Design review of an antibody Fv against the RRP5 S1 domain

The starting design was an antibody Fv modelled against the S1 motif domain of the Arabidopsis thaliana rRNA biogenesis protein RRP5. All structures and binding effects here were computed, and would need confirming by experiment.

Target: DMGVQGYVKNTMSKGCFIILSRTVEAKVRLSNLCDTFVKEPEKEFPVGKLVTGRVLNVEPLSKRIEVTLK

Starting design: VH: EVKLVESGGGLVQPGGSLSLSCAASGFTFSDDYMTWVRQPPGKALEWLALILDEWWDDTTEYSASVKGRFTISRDNSQSILYLQMNALRAEDSATYYCTRGTSSDIPAAYWGQGTTLTVSS VL: DIQMTQSPASLSVSVGETVTITCRATKNVKDQVAWYQQKQGRSPQLLVYAASNLADGVPSRFSGSGSGTQFSLRINSLQSEDFGNYYCQHQLNFRITFGGGTKLEIK

The predicted pose of the binder on its target:
Amino acid sequence: DMGVQGYVKNTMSKGCFIILSRTVEAKVRLSNLCDTFVKEPEKEFPVGKLVTGRVLNVEPLSKRIEVTLK
Amino acid sequence: EVKLVESGGGLVQPGGSLSLSCAASGFTFSDDYMTWVRQPPGKALEWLALILDEWWDDTTEYSASVKGRFTISRDNSQSILYLQMNALRAEDSATYYCTRGTSSDIPAAYWGQGTTLTVSS
Amino acid sequence: DIQMTQSPASLSVSVGETVTITCRATKNVKDQVAWYQQKQGRSPQLLVYAASNLADGVPSRFSGSGSGTQFSLRINSLQSEDFGNYYCQHQLNFRITFGGGTKLEIK
């Protein structure tokens, strides 16, 4: 349940990737981008947008980090 | 050791169909996204399709040139990537490569050796 | 969608020279550009990712630069094993386009 800050790296229909540091990226599912439905993810979360969220899951072996922006 | 081995190429008549496969080993297949890229003889590389990892429910993207005719899919239990090609045309003649992407920055870190499709009457 | 215009289409140069290949994107792709080398009869190999990061095992005589819409691959002190074809590629939002390629030949 760690708070994090990062920048949107890529946005697509199912969610986005964010950069947490030079070597660490995380994934955010569409449902975790906002408390309300996000109609146009690429417009609302454009590449480069600063975002703040919380870590939901970390899988050490795969280095998969999941974050919510809610 | 990461290995990608394409197969299924051959000779097909115009209008025909063919399915390519790519056997993957040496990495956790379901954690990585995969693409198909083709290269006609003596010509440039052309991206065809991408399929995201299992975390993204294997979501797909297609180039405009093949959308509606080609379908990318994956079998994560067998570590096989597929490309179903329908309504084939002469301009689809090429060597087809599968590729493995390892991050959002690196869409084709690893390439197979390719399989060749020829479409002619 | 976003196109990559690569130049020159071909170069004939001598071993030891410095070569620069360029790529222009029709829209801002940030730093999401990669460069590939393809030798005759072989599969492409990654040289550079994220515009400027060398892939593992790539000699330091290769370097990439640029951001936004203008990108370059530079080869210092060209070696005989460097001839072949070079391609740039963008991947913004997982939409992928390759440049038209540059054929690098020994003079």

Numbering is sequential along each chain. Binder residues are marked VH or VL, and unmarked residues belong to the target.

The Fv sat across the target's strands. In CDR-H2, VH L52 rested on M12, VH W56 covered the patch around M12 and F17, and VH W55 lay along K27, R29, R64 and E66. In CDR-H3, VH S104 hydrogen-bonded to E25 and VH D105 formed a salt bridge with K9. CDR-L3 followed N10 to M12, while VL K30 and VL L92 met the loop residue V47.

Trial 1. The mutations were A to Y at VL position 50 and Q to N at VL position 91, and predicted binding improved. In CDR-L3, the glutamine had only grazed N10, whereas the shorter asparagine made a backbone hydrogen bond with it. VH S104 gained one with N10 too. Position 50, in CDR-L2, made no lasting contact with either side chain. A closer fit along the strand was a plausible cause, though neither mutation was tested alone. Both entered the working design.

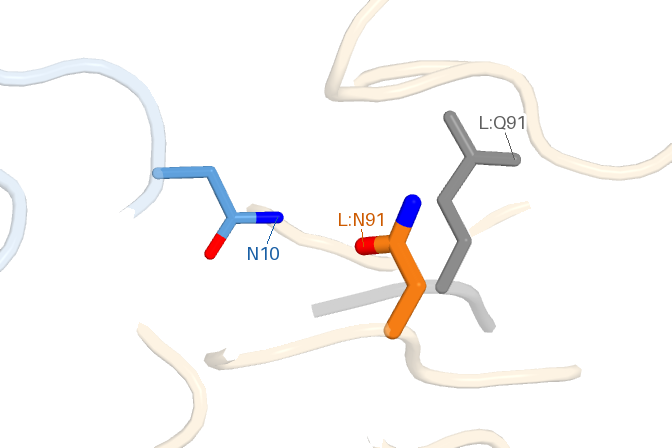
Q to N at VL position 91 beside N10, with the old side chain gray, the new one orange and target residues blue. Throughout, dashed lines are the polar contacts of just the one model drawn; the text follows the consensus of the predictions, so the two can differ.

Trial 2. D to Q at VH position 31 with W to Y at VH position 56 was predicted to be strongly unfavorable for binding. The neutral glutamine in CDR-H1 could not keep the aspartate's salt bridge to R64. The tyrosine still met F17 and K27 but no longer covered M12, K14 or G15. Either loss could have mattered, and the pair was dropped.

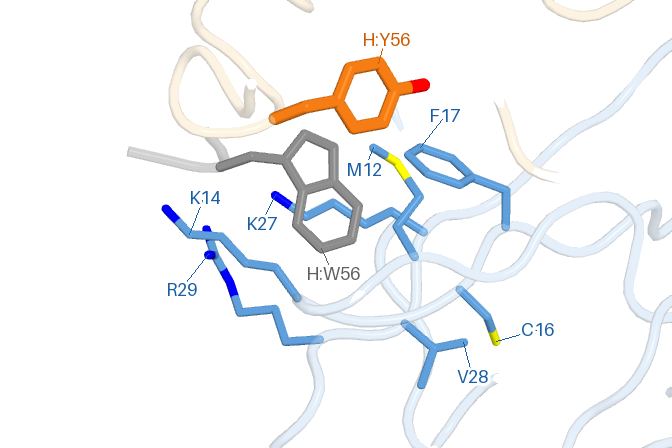
W to Y at VH position 56, with target residues including M12, K14, F17 and K27.

Trial 3. For L to I at VH position 52 with D to S at VH position 53, predicted binding was far lower. Isoleucine touched M12 as leucine had, but serine gave up the salt bridge that the aspartate made with K27 in the working design. Nearby, VH W55 slipped off R29 and E66. The lost charge may have unsettled CDR-H2, although the branched isoleucine could also have contributed. Neither was kept.

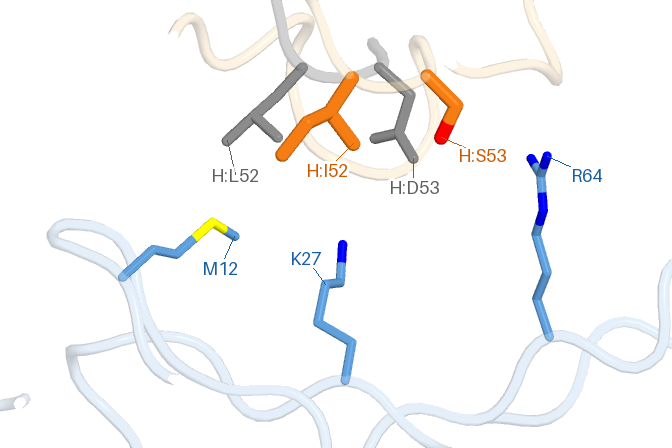
L to I at VH position 52 and D to S at VH position 53, with M12, K27 and R64.

Trial 4. Y to V at VL position 50 with N to Q at VL position 93 was harmful to predicted binding. Glutamine kept the backbone hydrogen bond with N10 and the contact with E42 in the helix, but lost the asparagine's bond to the T11 backbone, perhaps because it was too long. Neither residue at position 50 engaged the target consistently, so the contacts left its share unexplained. The working design stood.

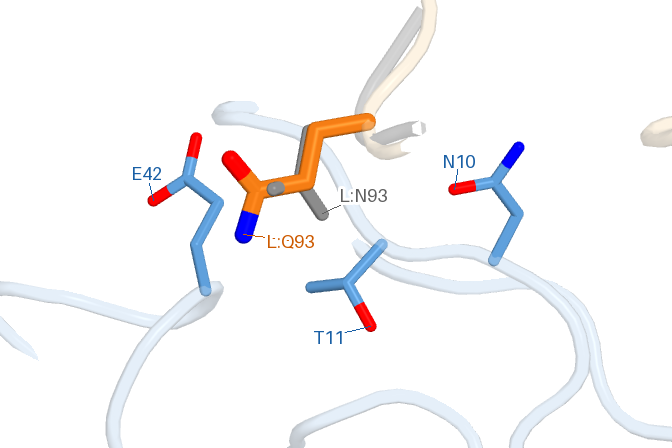
N to Q at VL position 93, with N10, T11 and E42.

Trial 5. Q to W at VL position 32 was predicted to reduce affinity sharply. The CDR-L1 glutamine had hydrogen-bonded to the K9 backbone. Tryptophan instead lay against K9, I19 and V47, while VH S104 and VL N91 lost their backbone bonds with N10. The bulky ring probably disturbed the fit along the strand, which new salt bridges elsewhere did not offset. It was discarded.

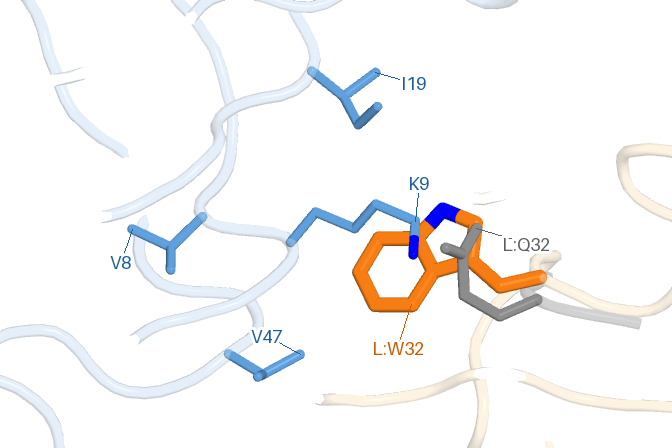
Q to W at VL position 32, with V8, K9, I19 and V47 and the old binder laid onto the new pose.

Trial 6. S to T at VH position 104 with Q to F at VL position 32 made the Fv bind much worse in the prediction. The serine had made backbone hydrogen bonds with N10 and E25 and a side-chain bond to E25. Threonine lost these and bonded to K9, while staying against F17. Phenylalanine could not hydrogen-bond to the K9 backbone and only brushed I19. Both sites had given up polar contacts, so the cost could not be assigned to one. Neither mutation was retained.

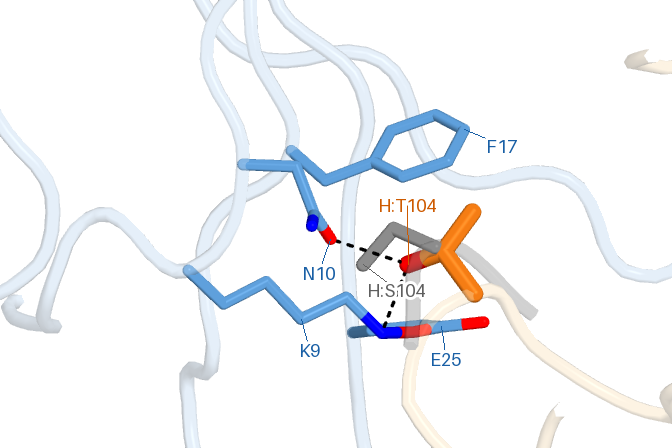
S to T at VH position 104, with K9, N10, F17 and E25.

Trial 7. With W to Y at VH position 55 and Q to F at VL position 32, predicted binding worsened. Tyrosine preserved the contacts with K27, R29 and E66 and added a hydrogen bond to E66. Phenylalanine leaned on K9 without bonding to its backbone. That missing bond was the more visible explanation, but the tyrosine was never assessed alone. The pair was set aside.

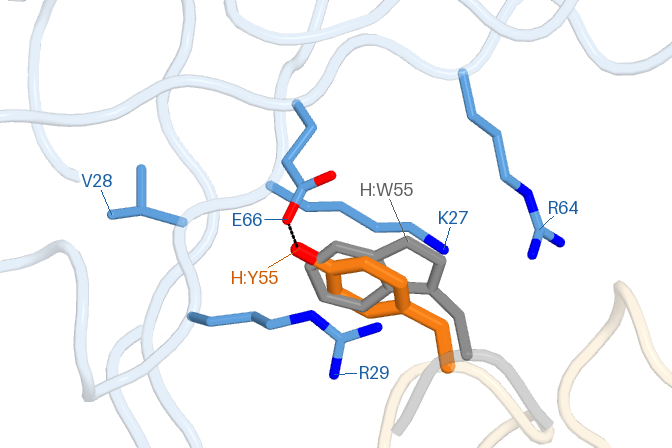
W to Y at VH position 55, with target residues including K27, R29 and E66.

Trial 8. K to I at VL position 30 together with F to G at VL position 94 was highly unfavorable for modelled binding. Isoleucine met V47 as lysine had. Glycine made a backbone hydrogen bond with N10, but the ring that had covered N10, M12 and F17 was gone, and VH W56 also lost M12. Uncovering this largely hydrophobic patch probably accounted for much of the decline. Both mutations were dropped.

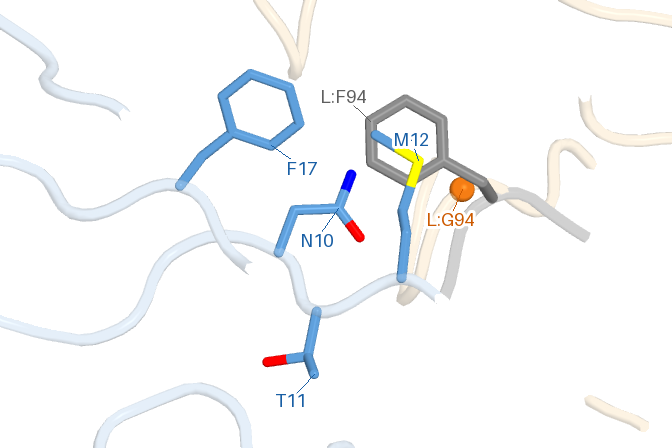
F to G at VL position 94, with N10, T11, M12 and F17.

Trial 9. For S to T at VH position 104 alone, predicted binding was lower. Threonine hydrogen-bonded to K9 and E25 and still touched F17, but lost the serine's backbone bonds with N10 and E25. VL N91 also lost its bond with N10. The added methyl group seemed to keep the loop from seating as closely, and serine stayed.

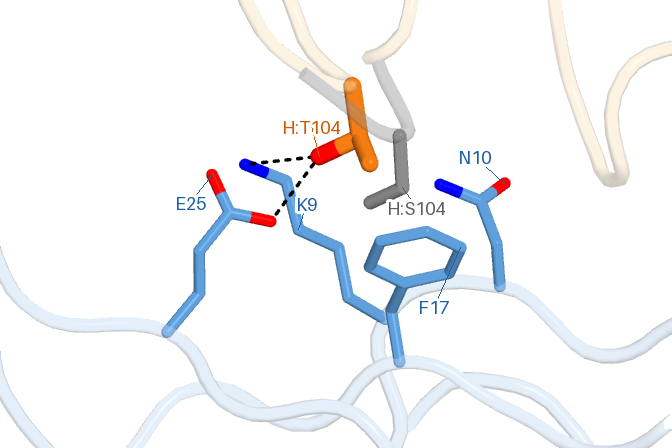
S to T at VH position 104, shown against K9, N10, F17 and E25.

Trial 10. S to P at VH position 104 was very harmful to computed binding. Proline kept the F17 contact and none of the hydrogen bonds. It has neither a hydroxyl nor a backbone NH, and it constrains the loop, so it was probably a poor match for this polar site. It was not carried forward.

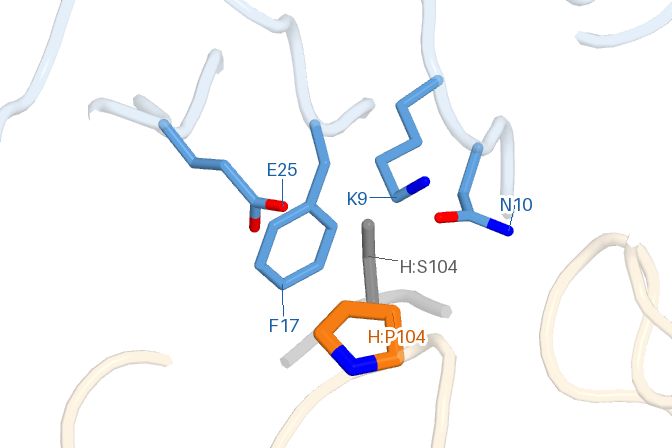
S to P at VH position 104, with K9, N10, F17 and E25.

Trial 11. The variant combining D to Q at VH position 31 and S to N at VH position 104 was predicted to lose a great deal of affinity. The R64 salt bridge disappeared again. Asparagine, although polar, only skimmed K9 and E25, and VH W55 came away from R29 and E66. Polarity alone seemed insufficient at position 104, though the paired mutation clouded that reading. The working design was unchanged.

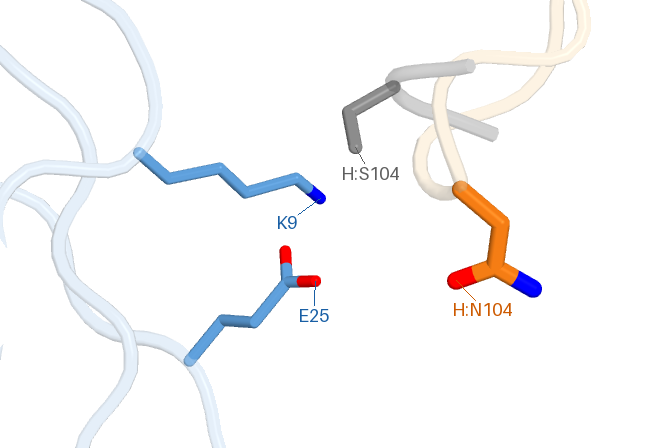
S to N at VH position 104, with K9 and E25 and the old binder laid onto the new pose.

Trial 12. L to Q at VH position 52 with W to F at VH position 56 made the Fv bind better in the prediction. Glutamine stayed on M12, and phenylalanine held M12, K14, F17 and K27, giving up G15. VL Q32 gained contact with V47 and VL F94 with T11, while VL N93 lost its T11 bond. Unlike the tyrosine of trial 2, this wholly nonpolar ring kept M12 covered, but the contacts did not clearly explain the gain. Both mutations joined the working design.

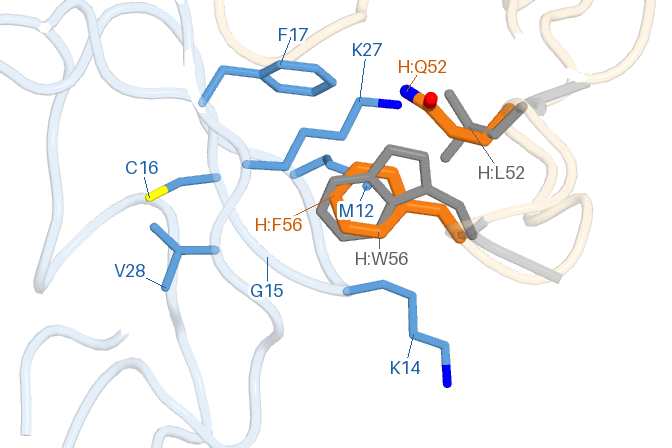
W to F at VH position 56 and L to Q at VH position 52, with target residues including M12, K14, F17 and K27.

Trial 13. The mutations were Q to S at VH position 52 and D to A at VH position 105, and predicted binding weakened. Serine still reached M12, but alanine lost the aspartate's salt bridge and packing with K9. Leaving that lysine without its acidic partner was a likely cost, possibly compounded by the smaller side chain over M12. Neither was adopted.

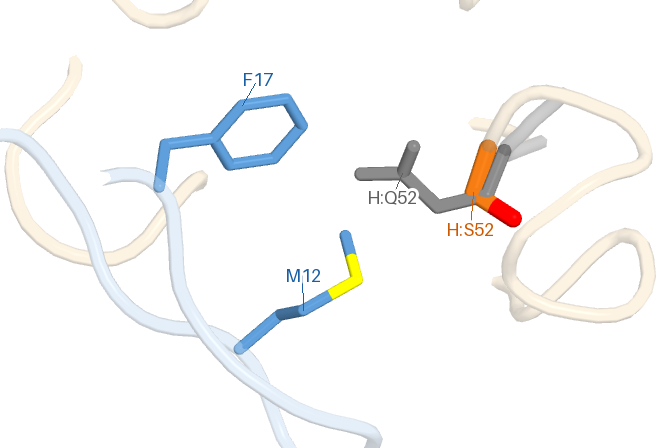
Q to S at VH position 52, with M12 and F17.

Trial 14. S to T at VH position 104, now in the updated working design, was strongly unfavorable for predicted binding. Threonine kept the F17 contact and the side-chain bond to E25, but again lost the backbone bonds with N10 and E25. This suggested that a hydroxyl was not enough unless the main chain also sat correctly. Serine was retained.

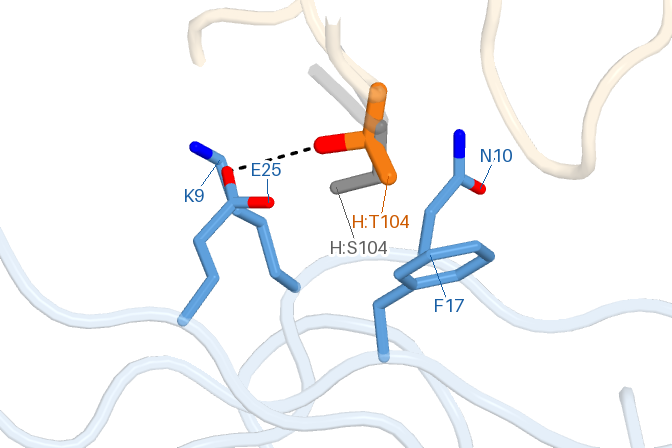
S to T at VH position 104, drawn with K9, N10, F17 and E25.

Trial 15. For S to T at VH position 104 with N to S at VL position 93, predicted binding was much lower. This time threonine kept a backbone bond with E25, but lost N10, F17 and the side-chain bond to E25. The shorter VL S93 held its backbone bond with N10 but no longer reached E42. Because threonine alone had fared badly, the effect of VL S93 remained uncertain. Both were dropped.

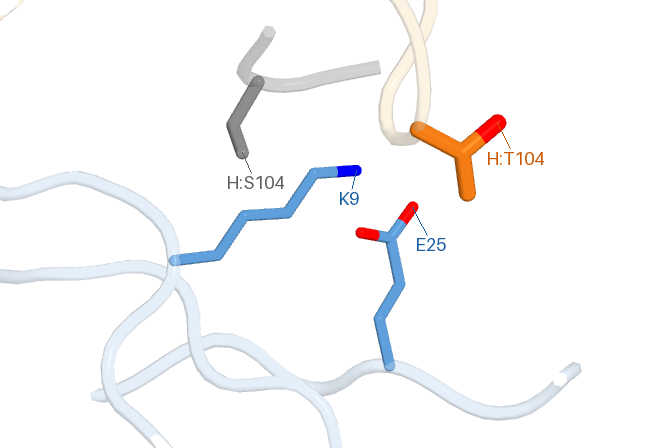
S to T at VH position 104, with K9 and E25 and the old binder laid onto the new pose.

Trial 16. Q to W at VH position 52 was beneficial for predicted binding. Glutamine had touched only M12, whereas tryptophan spanned M12 and F17. VL N93 regained its bond to the T11 backbone, and VL Q32 left V47. The broad ring probably buried more of the hydrophobic patch, and it became part of the working design.

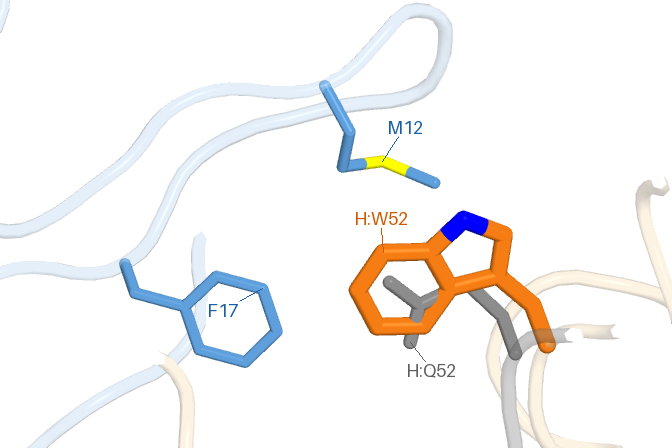
Q to W at VH position 52, with M12 and F17.

Trial 17. Y to H at VL position 50 with N to A at VL position 53 was predicted to reduce affinity. In this working design the tyrosine lay against K9, a contact the smaller histidine did not maintain. Position 53 had no persistent contact before or after. VH D105 was no longer close to the like-charged E25, but any relief apparently did not outweigh the loss at K9. The pair was not kept.

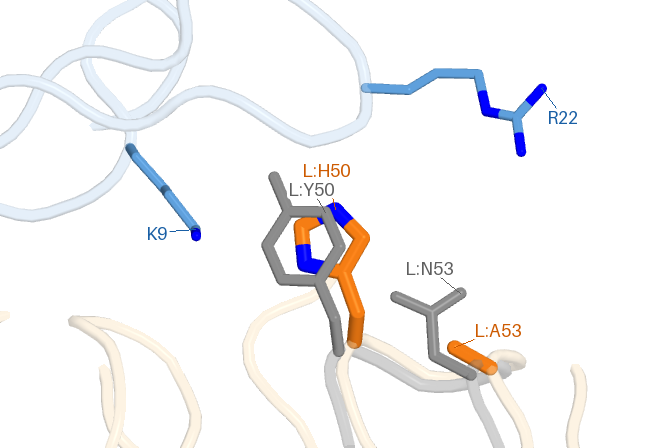
Y to H at VL position 50 and N to A at VL position 53, with K9 and R22.

The best design overall was the one from trial 16. Relative to the start, it carried L to W at VH position 52, W to F at VH position 56, A to Y at VL position 50 and Q to N at VL position 91. Its predicted binding was far better than the starting design's, and its interface was modelled with confidence.

Final design: VH: EVKLVESGGGLVQPGGSLSLSCAASGFTFSDDYMTWVRQPPGKALEWLALIWDEWFDDTTEYSASVKGRFTISRDNSQSILYLQMNALRAEDSATYYCTRGTSSDIPAAYWGQGTTLTVSS VL: DIQMTQSPASLSVSVGETVTITCRATKNVKDQVAWYQQKQGRSPQLLVYYASNLADGVPSRFSGSGSGTQFSLRINSLQSEDFGNYYCQHNLNFRITFGGGTKLEIK

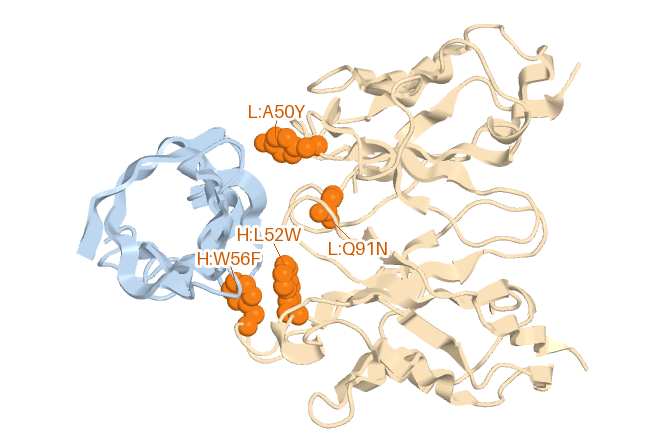
The whole final complex, with the target pale blue, the binder pale orange and side chains that differ from the start as orange spheres.

The predictions favored aromatic cover over M12 and F17, supplied by VH W52, VH F56 and VL F94, with VH W55 lying along K27, R29 and E66. Along K9 to T11 they favored polar side chains that left backbone hydrogen bonds intact: VL Q32, VL N91, VL N93 and especially the small VH S104, which linked N10 and E25. K9 was best served by the acidic VH D105 and the ring of VL Y50.

The predictions argued most directly against threonine or proline at VH position 104 and tryptophan at VL position 32, each tested alone. Evidence from paired mutations also discouraged phenylalanine at VL position 32, glycine at VL position 94, and removing the aspartates at VH positions 31, 53 and 105, although only the last of these formed a salt bridge in the final model.